The target is a bacterial DSP-PTPase phosphatase fused to an NAD+ kinase domain-containing protein, possibly just one domain of it.

Target sequence: MLNQIKNYVQLTPTIGTSGQPTADQFSVIADAGYQSIINLAMPDSDYAIATEGSIVTTLGMAYIHIPVPFEQPTAQHLKIFIQVMDAFADRNVWVHCAANYRVSAFLYHYRQLRQGCSAQVARSPMFERWKPDDVWQAFLDLEHHKLGLDHA

Starting binder: VLAGMSREELVRYYFYLRRRLREAFEAESGGPASDEDDERIEYRLNKLFRSELGDETYRELKERVRARL

Every structure and binding effect described here is computed rather than measured in a laboratory.

## Design 1: K62R

Problem: Binder K62 forms a salt bridge with target D46 and hydrogen-bonds to the target's D44 backbone. What does K62R do?

Solution: Predicted binding is weaker, and the starting binder remains the current lead. No reliable pose emerges. The charge is preserved, so arginine's bulkier tip may be the difficulty.

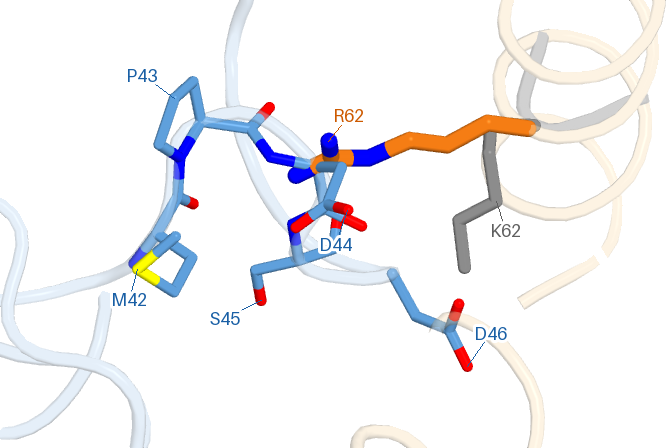
K62R overlaid on the earlier pose, with the old side chain gray, the new one orange and target residues, including D44 and D46, blue. Only one of the repeated predictions is pictured each time, with dashes for its possible hydrogen bonds; some don't hold up in repeat predictions, and the text doesn't count them.

## Design 2: Y14L/D35E/E36R

Problem: Binder Y14 hydrogen-bonds to target D46, D35 contacts target K6, N7, A99 and Y101, and E36 rests against target F70, Y101 and W130. How does Y14L/D35E/E36R fare?

Solution: It ranks worse. The binder cannot be placed with confidence, and no single mutation can be blamed.

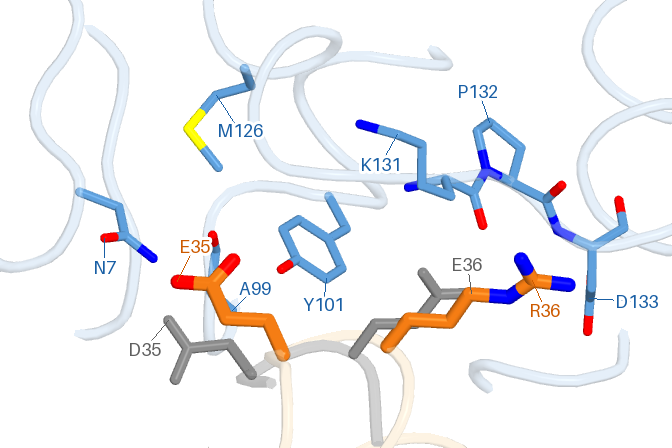
E36R and D35E overlaid on the earlier pose, near target N7, Y101 and D133.

## Design 3: E42Y/R66H

Problem: Binder E42 touches target S45 and D46, while R66 hydrogen-bonds to the target backbone at P43 and S45. What follows from E42Y/R66H?

Solution: Computed binding goes down. The rings might fit this loop poorly, but there is no dependable pose to check.

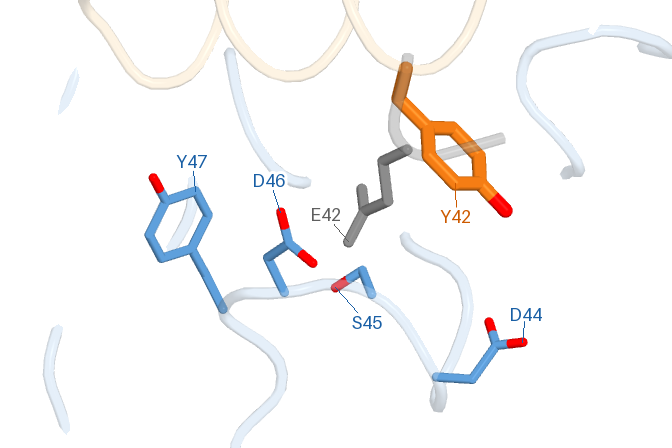
E42Y beside target D44, S45, D46 and Y47.

## Design 4: D35E/R40K

Problem: Binder D35 pairs with target K6, and R40 lies against target F70 and pairs with target D133. Does the charge-preserving D35E/R40K matter?

Solution: Predicted affinity rises, making this the current lead. E35 retains only a hydrogen bond to target N7. K40 keeps the old contacts and adds target E71, while binder Y43 gains packing against target P69 and Q72. That snugger fit may explain the gain, though neither mutation is tested alone.

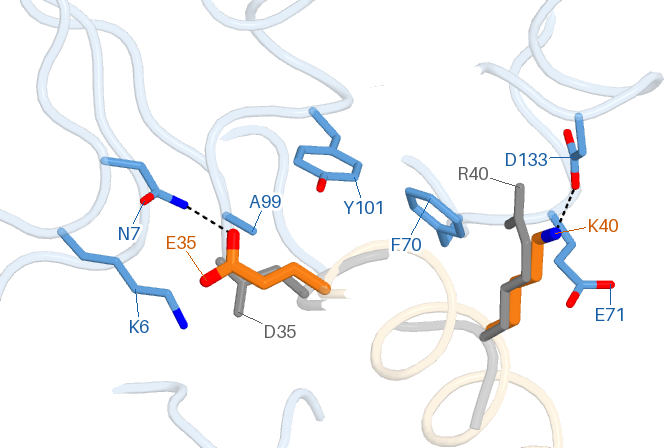
R40K and D35E with target K6, N7, F70, E71 and D133.

## Design 5: E36K/Y43H

Problem: Binder E36 sits near the like-charged target D133, and Y43 lies along target P69, E71 and Q72. What happens with E36K/Y43H?

Solution: It ranks far worse, with no trustworthy pose. Lysine may suit the surrounding aromatic rings poorly, or histidine may lose the tyrosine's packing.

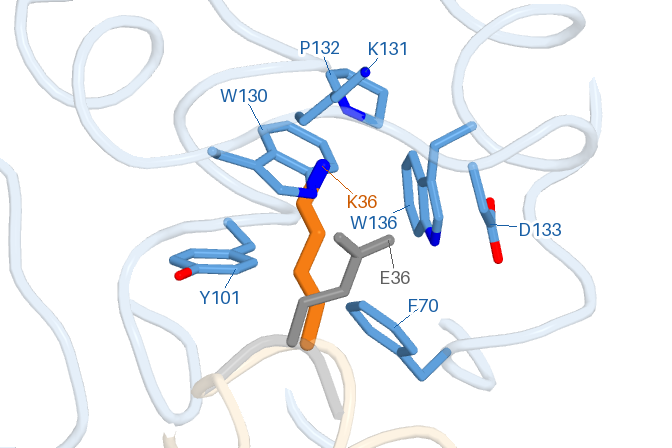
E36K overlaid on the earlier pose, near target F70, Y101, W130 and D133.

## Design 6: E36L/E39D/R44A

Problem: Binder E36 and E39 both touch target F70. E39 also forms a salt bridge with target R102, as R44 does with target E71. Where does E36L/E39D/R44A land?

Solution: Predicted binding is much weaker. Disrupted salt bridges could contribute, but the binder's placement is too uncertain to tell.

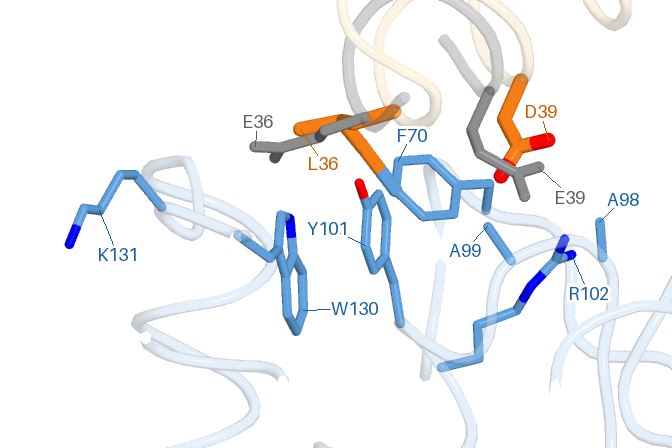
E36L and E39D near target F70, Y101, R102 and W130.

## Design 7: E36F

Problem: Binder E36 lies among target F70, Y101 and W130, hydrogen-bonding to the tryptophan, with target D133 nearby. What does E36F do?

Solution: Predicted affinity rises sharply, and this becomes the current lead. F36 nestles against target F70, Y101, W130, D133 and W136. A neutral ring probably fills this aromatic pocket while removing charge repulsion, outweighing the lost hydrogen bond. Binder E35 also gains a salt bridge to target K6.

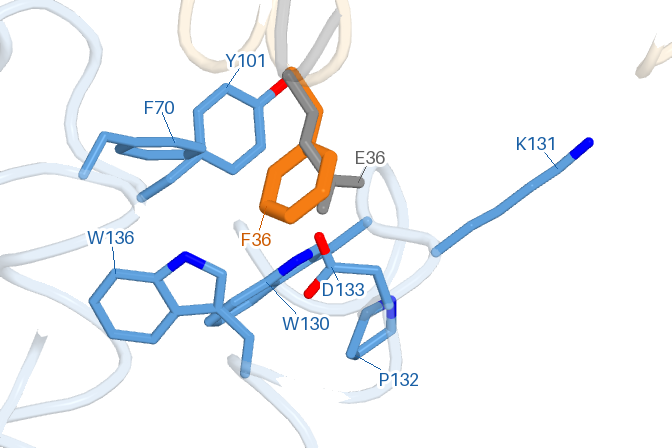
E36F among target F70, Y101, W130, D133 and W136.

## Design 8: E42D

Problem: Binder E42 touches target S45 and hydrogen-bonds to the backbone of target D46, close to its negative charge. How does E42D fare?

Solution: It is strongly disfavored by the calculation. D42 makes no lasting target contact. It plausibly keeps the cost of a negative charge beside an acidic loop without the compensating hydrogen bond.

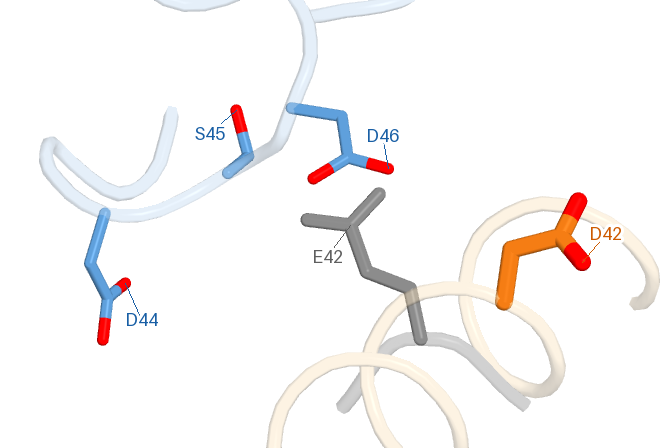
E42D beside target D44, S45 and D46.

## Design 9: Y16A/E39I/E42S

Problem: Binder Y16 has no stable target contact, E39 meets target F70 and R102, and E42 meets target S45 and D46. What comes of Y16A/E39I/E42S?

Solution: Computed binding goes up, and all three mutations enter the current lead. I39 gives up the salt bridge but packs against target F70 and Y101. Binder S42 and N46 hydrogen-bond to target D46, while binder Y14 and R66 lose hydrogen bonds. Hydrophobic packing and reduced repulsion are likely reasons, though their shares cannot be separated.

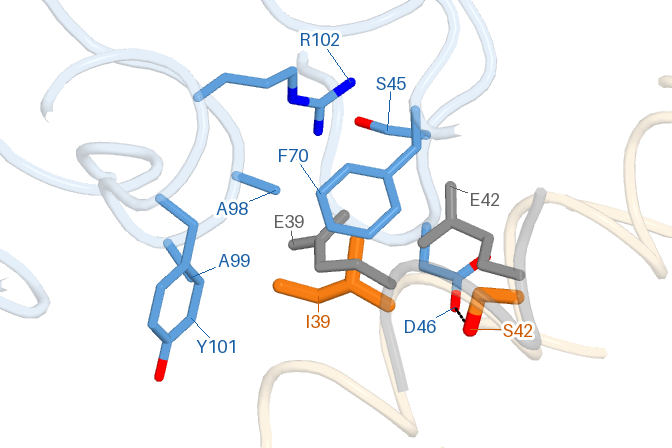
E39I and E42S with target D46, F70, Y101 and R102.

## Design 10: I39L

Problem: Binder I39 leans on target F70 and Y101. Does moving its branch point with I39L matter?

Solution: The design ranks about the same, so I39 stays. L39 touches both rings plus target A99, suggesting that either medium-sized hydrophobic residue fits.

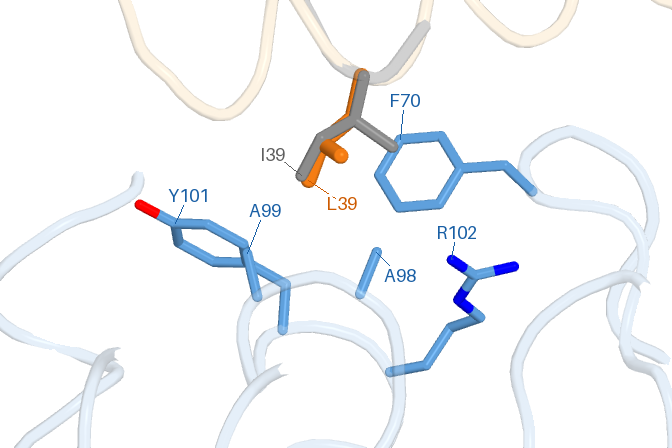
I39L near target F70, A99 and Y101.

## Design 11: E23A

Problem: Binder E23, in the first helix, makes no sustained target contact. What does E23A do?

Solution: Predicted binding is essentially unchanged, and the current lead stands. Alanine also stays off the interface, which probably explains it.

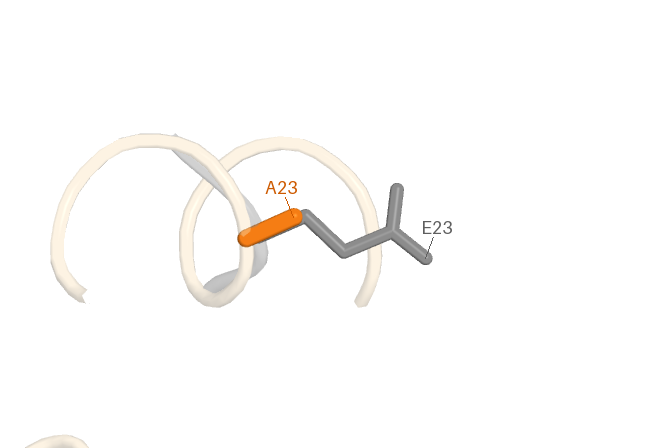
E23A, with no target residue close enough to draw.

## Design 12: L21M/S34T/D55P

Problem: Binder L21 in the first helix, S34 in a loop and D55 in the third helix all lack steady target contacts. How does L21M/S34T/D55P compare?

Solution: Computed binding holds about level, and the mutations are dropped. None engages the target, and even proline appears tolerated.

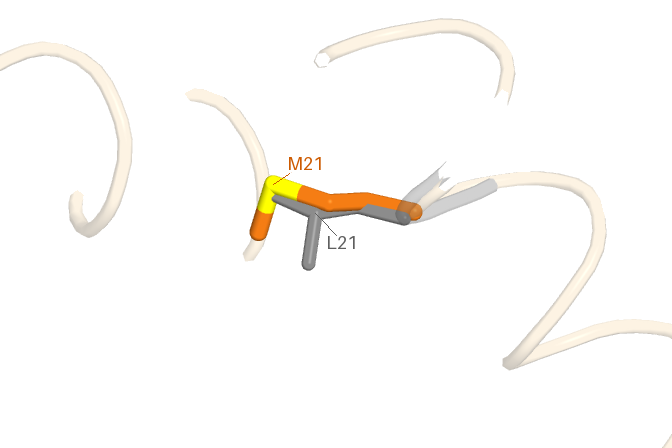
L21M, with no target residue nearby.

## Design 13: F36L/I39W/Y58K

Problem: Binder F36 and I39 share target F70 and Y101, while Y58 touches and hydrogen-bonds to target D44. What follows from F36L/I39W/Y58K?

Solution: Predicted affinity falls steeply, leaving no reliable pose. Leucine may underfill the pocket, tryptophan may crowd it, or lysine may fail to replace tyrosine's contacts.

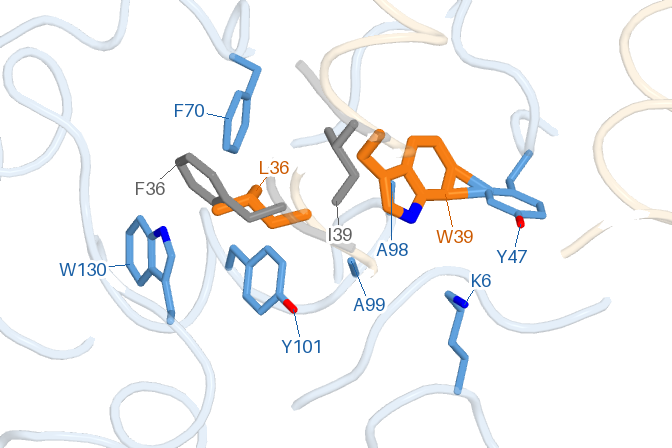
F36L and I39W near target F70, Y101 and W130.

## Design 14: A24E/K47V

Problem: Neither binder A24 in the first helix nor K47 in the second consistently touches the target. What happens with A24E/K47V?

Solution: The ranking is much the same, so the current lead stays. Both replacements remain out of contact, which probably makes the charge changes unimportant.

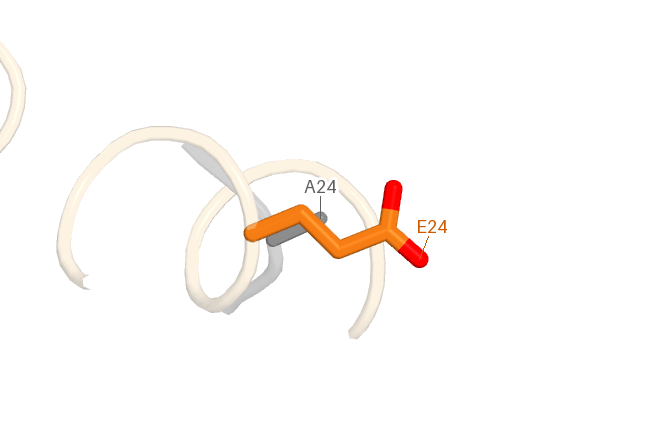
A24E, with no target residue in range.

## Design 15: S6T/D38E

Problem: Binder S6 in a loop and D38 in the second helix have no regular target partners. Does S6T/D38E change anything?

Solution: Predicted affinity stays roughly where it was, and neither mutation is kept. Both preserve the chemistry and add no steady contact.

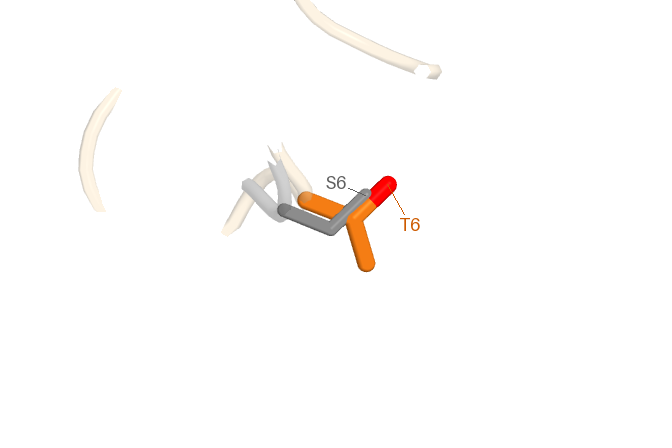
S6T, with no target residue in view.

## Design 16: K40N/Y58K/R66G

Problem: Binder K40 pairs with target D133, Y58 hydrogen-bonds to target D44, and R66 now contacts target Y47 and A48. How does K40N/Y58K/R66G fare?

Solution: It ranks far worse and cannot be positioned confidently. Several anchors may be lost together, and glycine could loosen the third helix.

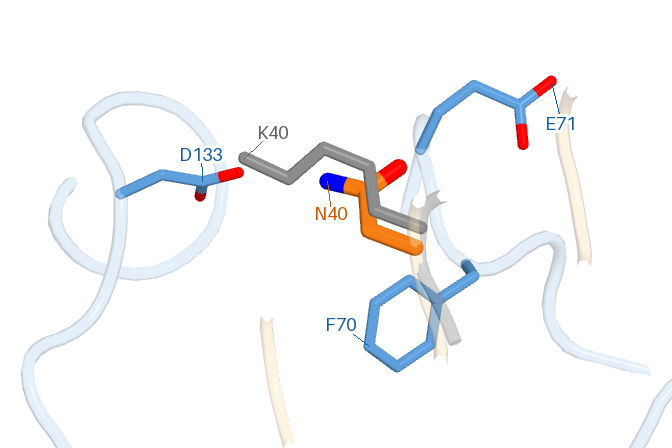
K40N near target F70, E71 and D133.

## What this target wants

Design 9 is the overall best, carrying Y16A/D35E/E36F/E39I/R40K/E42S and ranking far better than the start.

Final binder: VLAGMSREELVRYYFALRRRLREAFEAESGGPASEFDDIKISYRLNKLFRSELGDETYRELKERVRARL

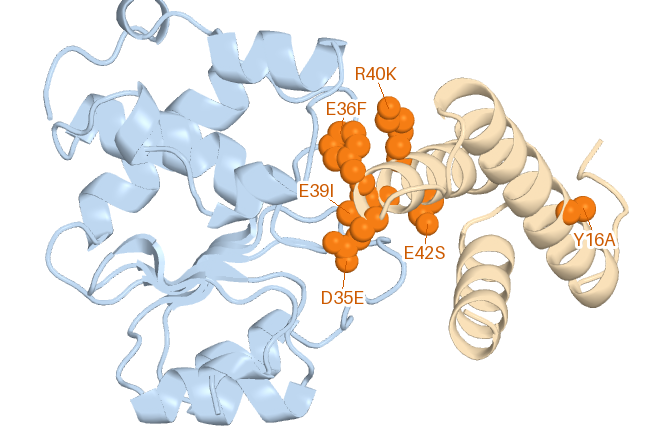
The final complex, with the target pale blue, the binder pale orange and side chains that differ from the start as orange spheres.

The predictions favor hydrophobic side chains against the target's aromatic patch of F70, Y101, W130 and W136. Phenylalanine at binder position 36 has the clearest support, with isoleucine or leucine at 39. Around them, binder E35, K40 and R44 form salt bridges, and binder Y43 covers target P69, F70 and E71.

At the target's acidic D44 and D46, the calculation favors hydrogen-bond donors and positive charges: binder S42, N46 and Y58, alongside R18, R50 and K62. Several of these are supported by modelled contacts rather than isolated mutations.

The predictions argue directly against binder aspartate at 42 and arginine at 62. Positive residues or leucine at 36, and lysine at 58, are disfavored too, but only ever appear with other mutations. Changes confined to positions that do not touch the target leave predicted binding about the same.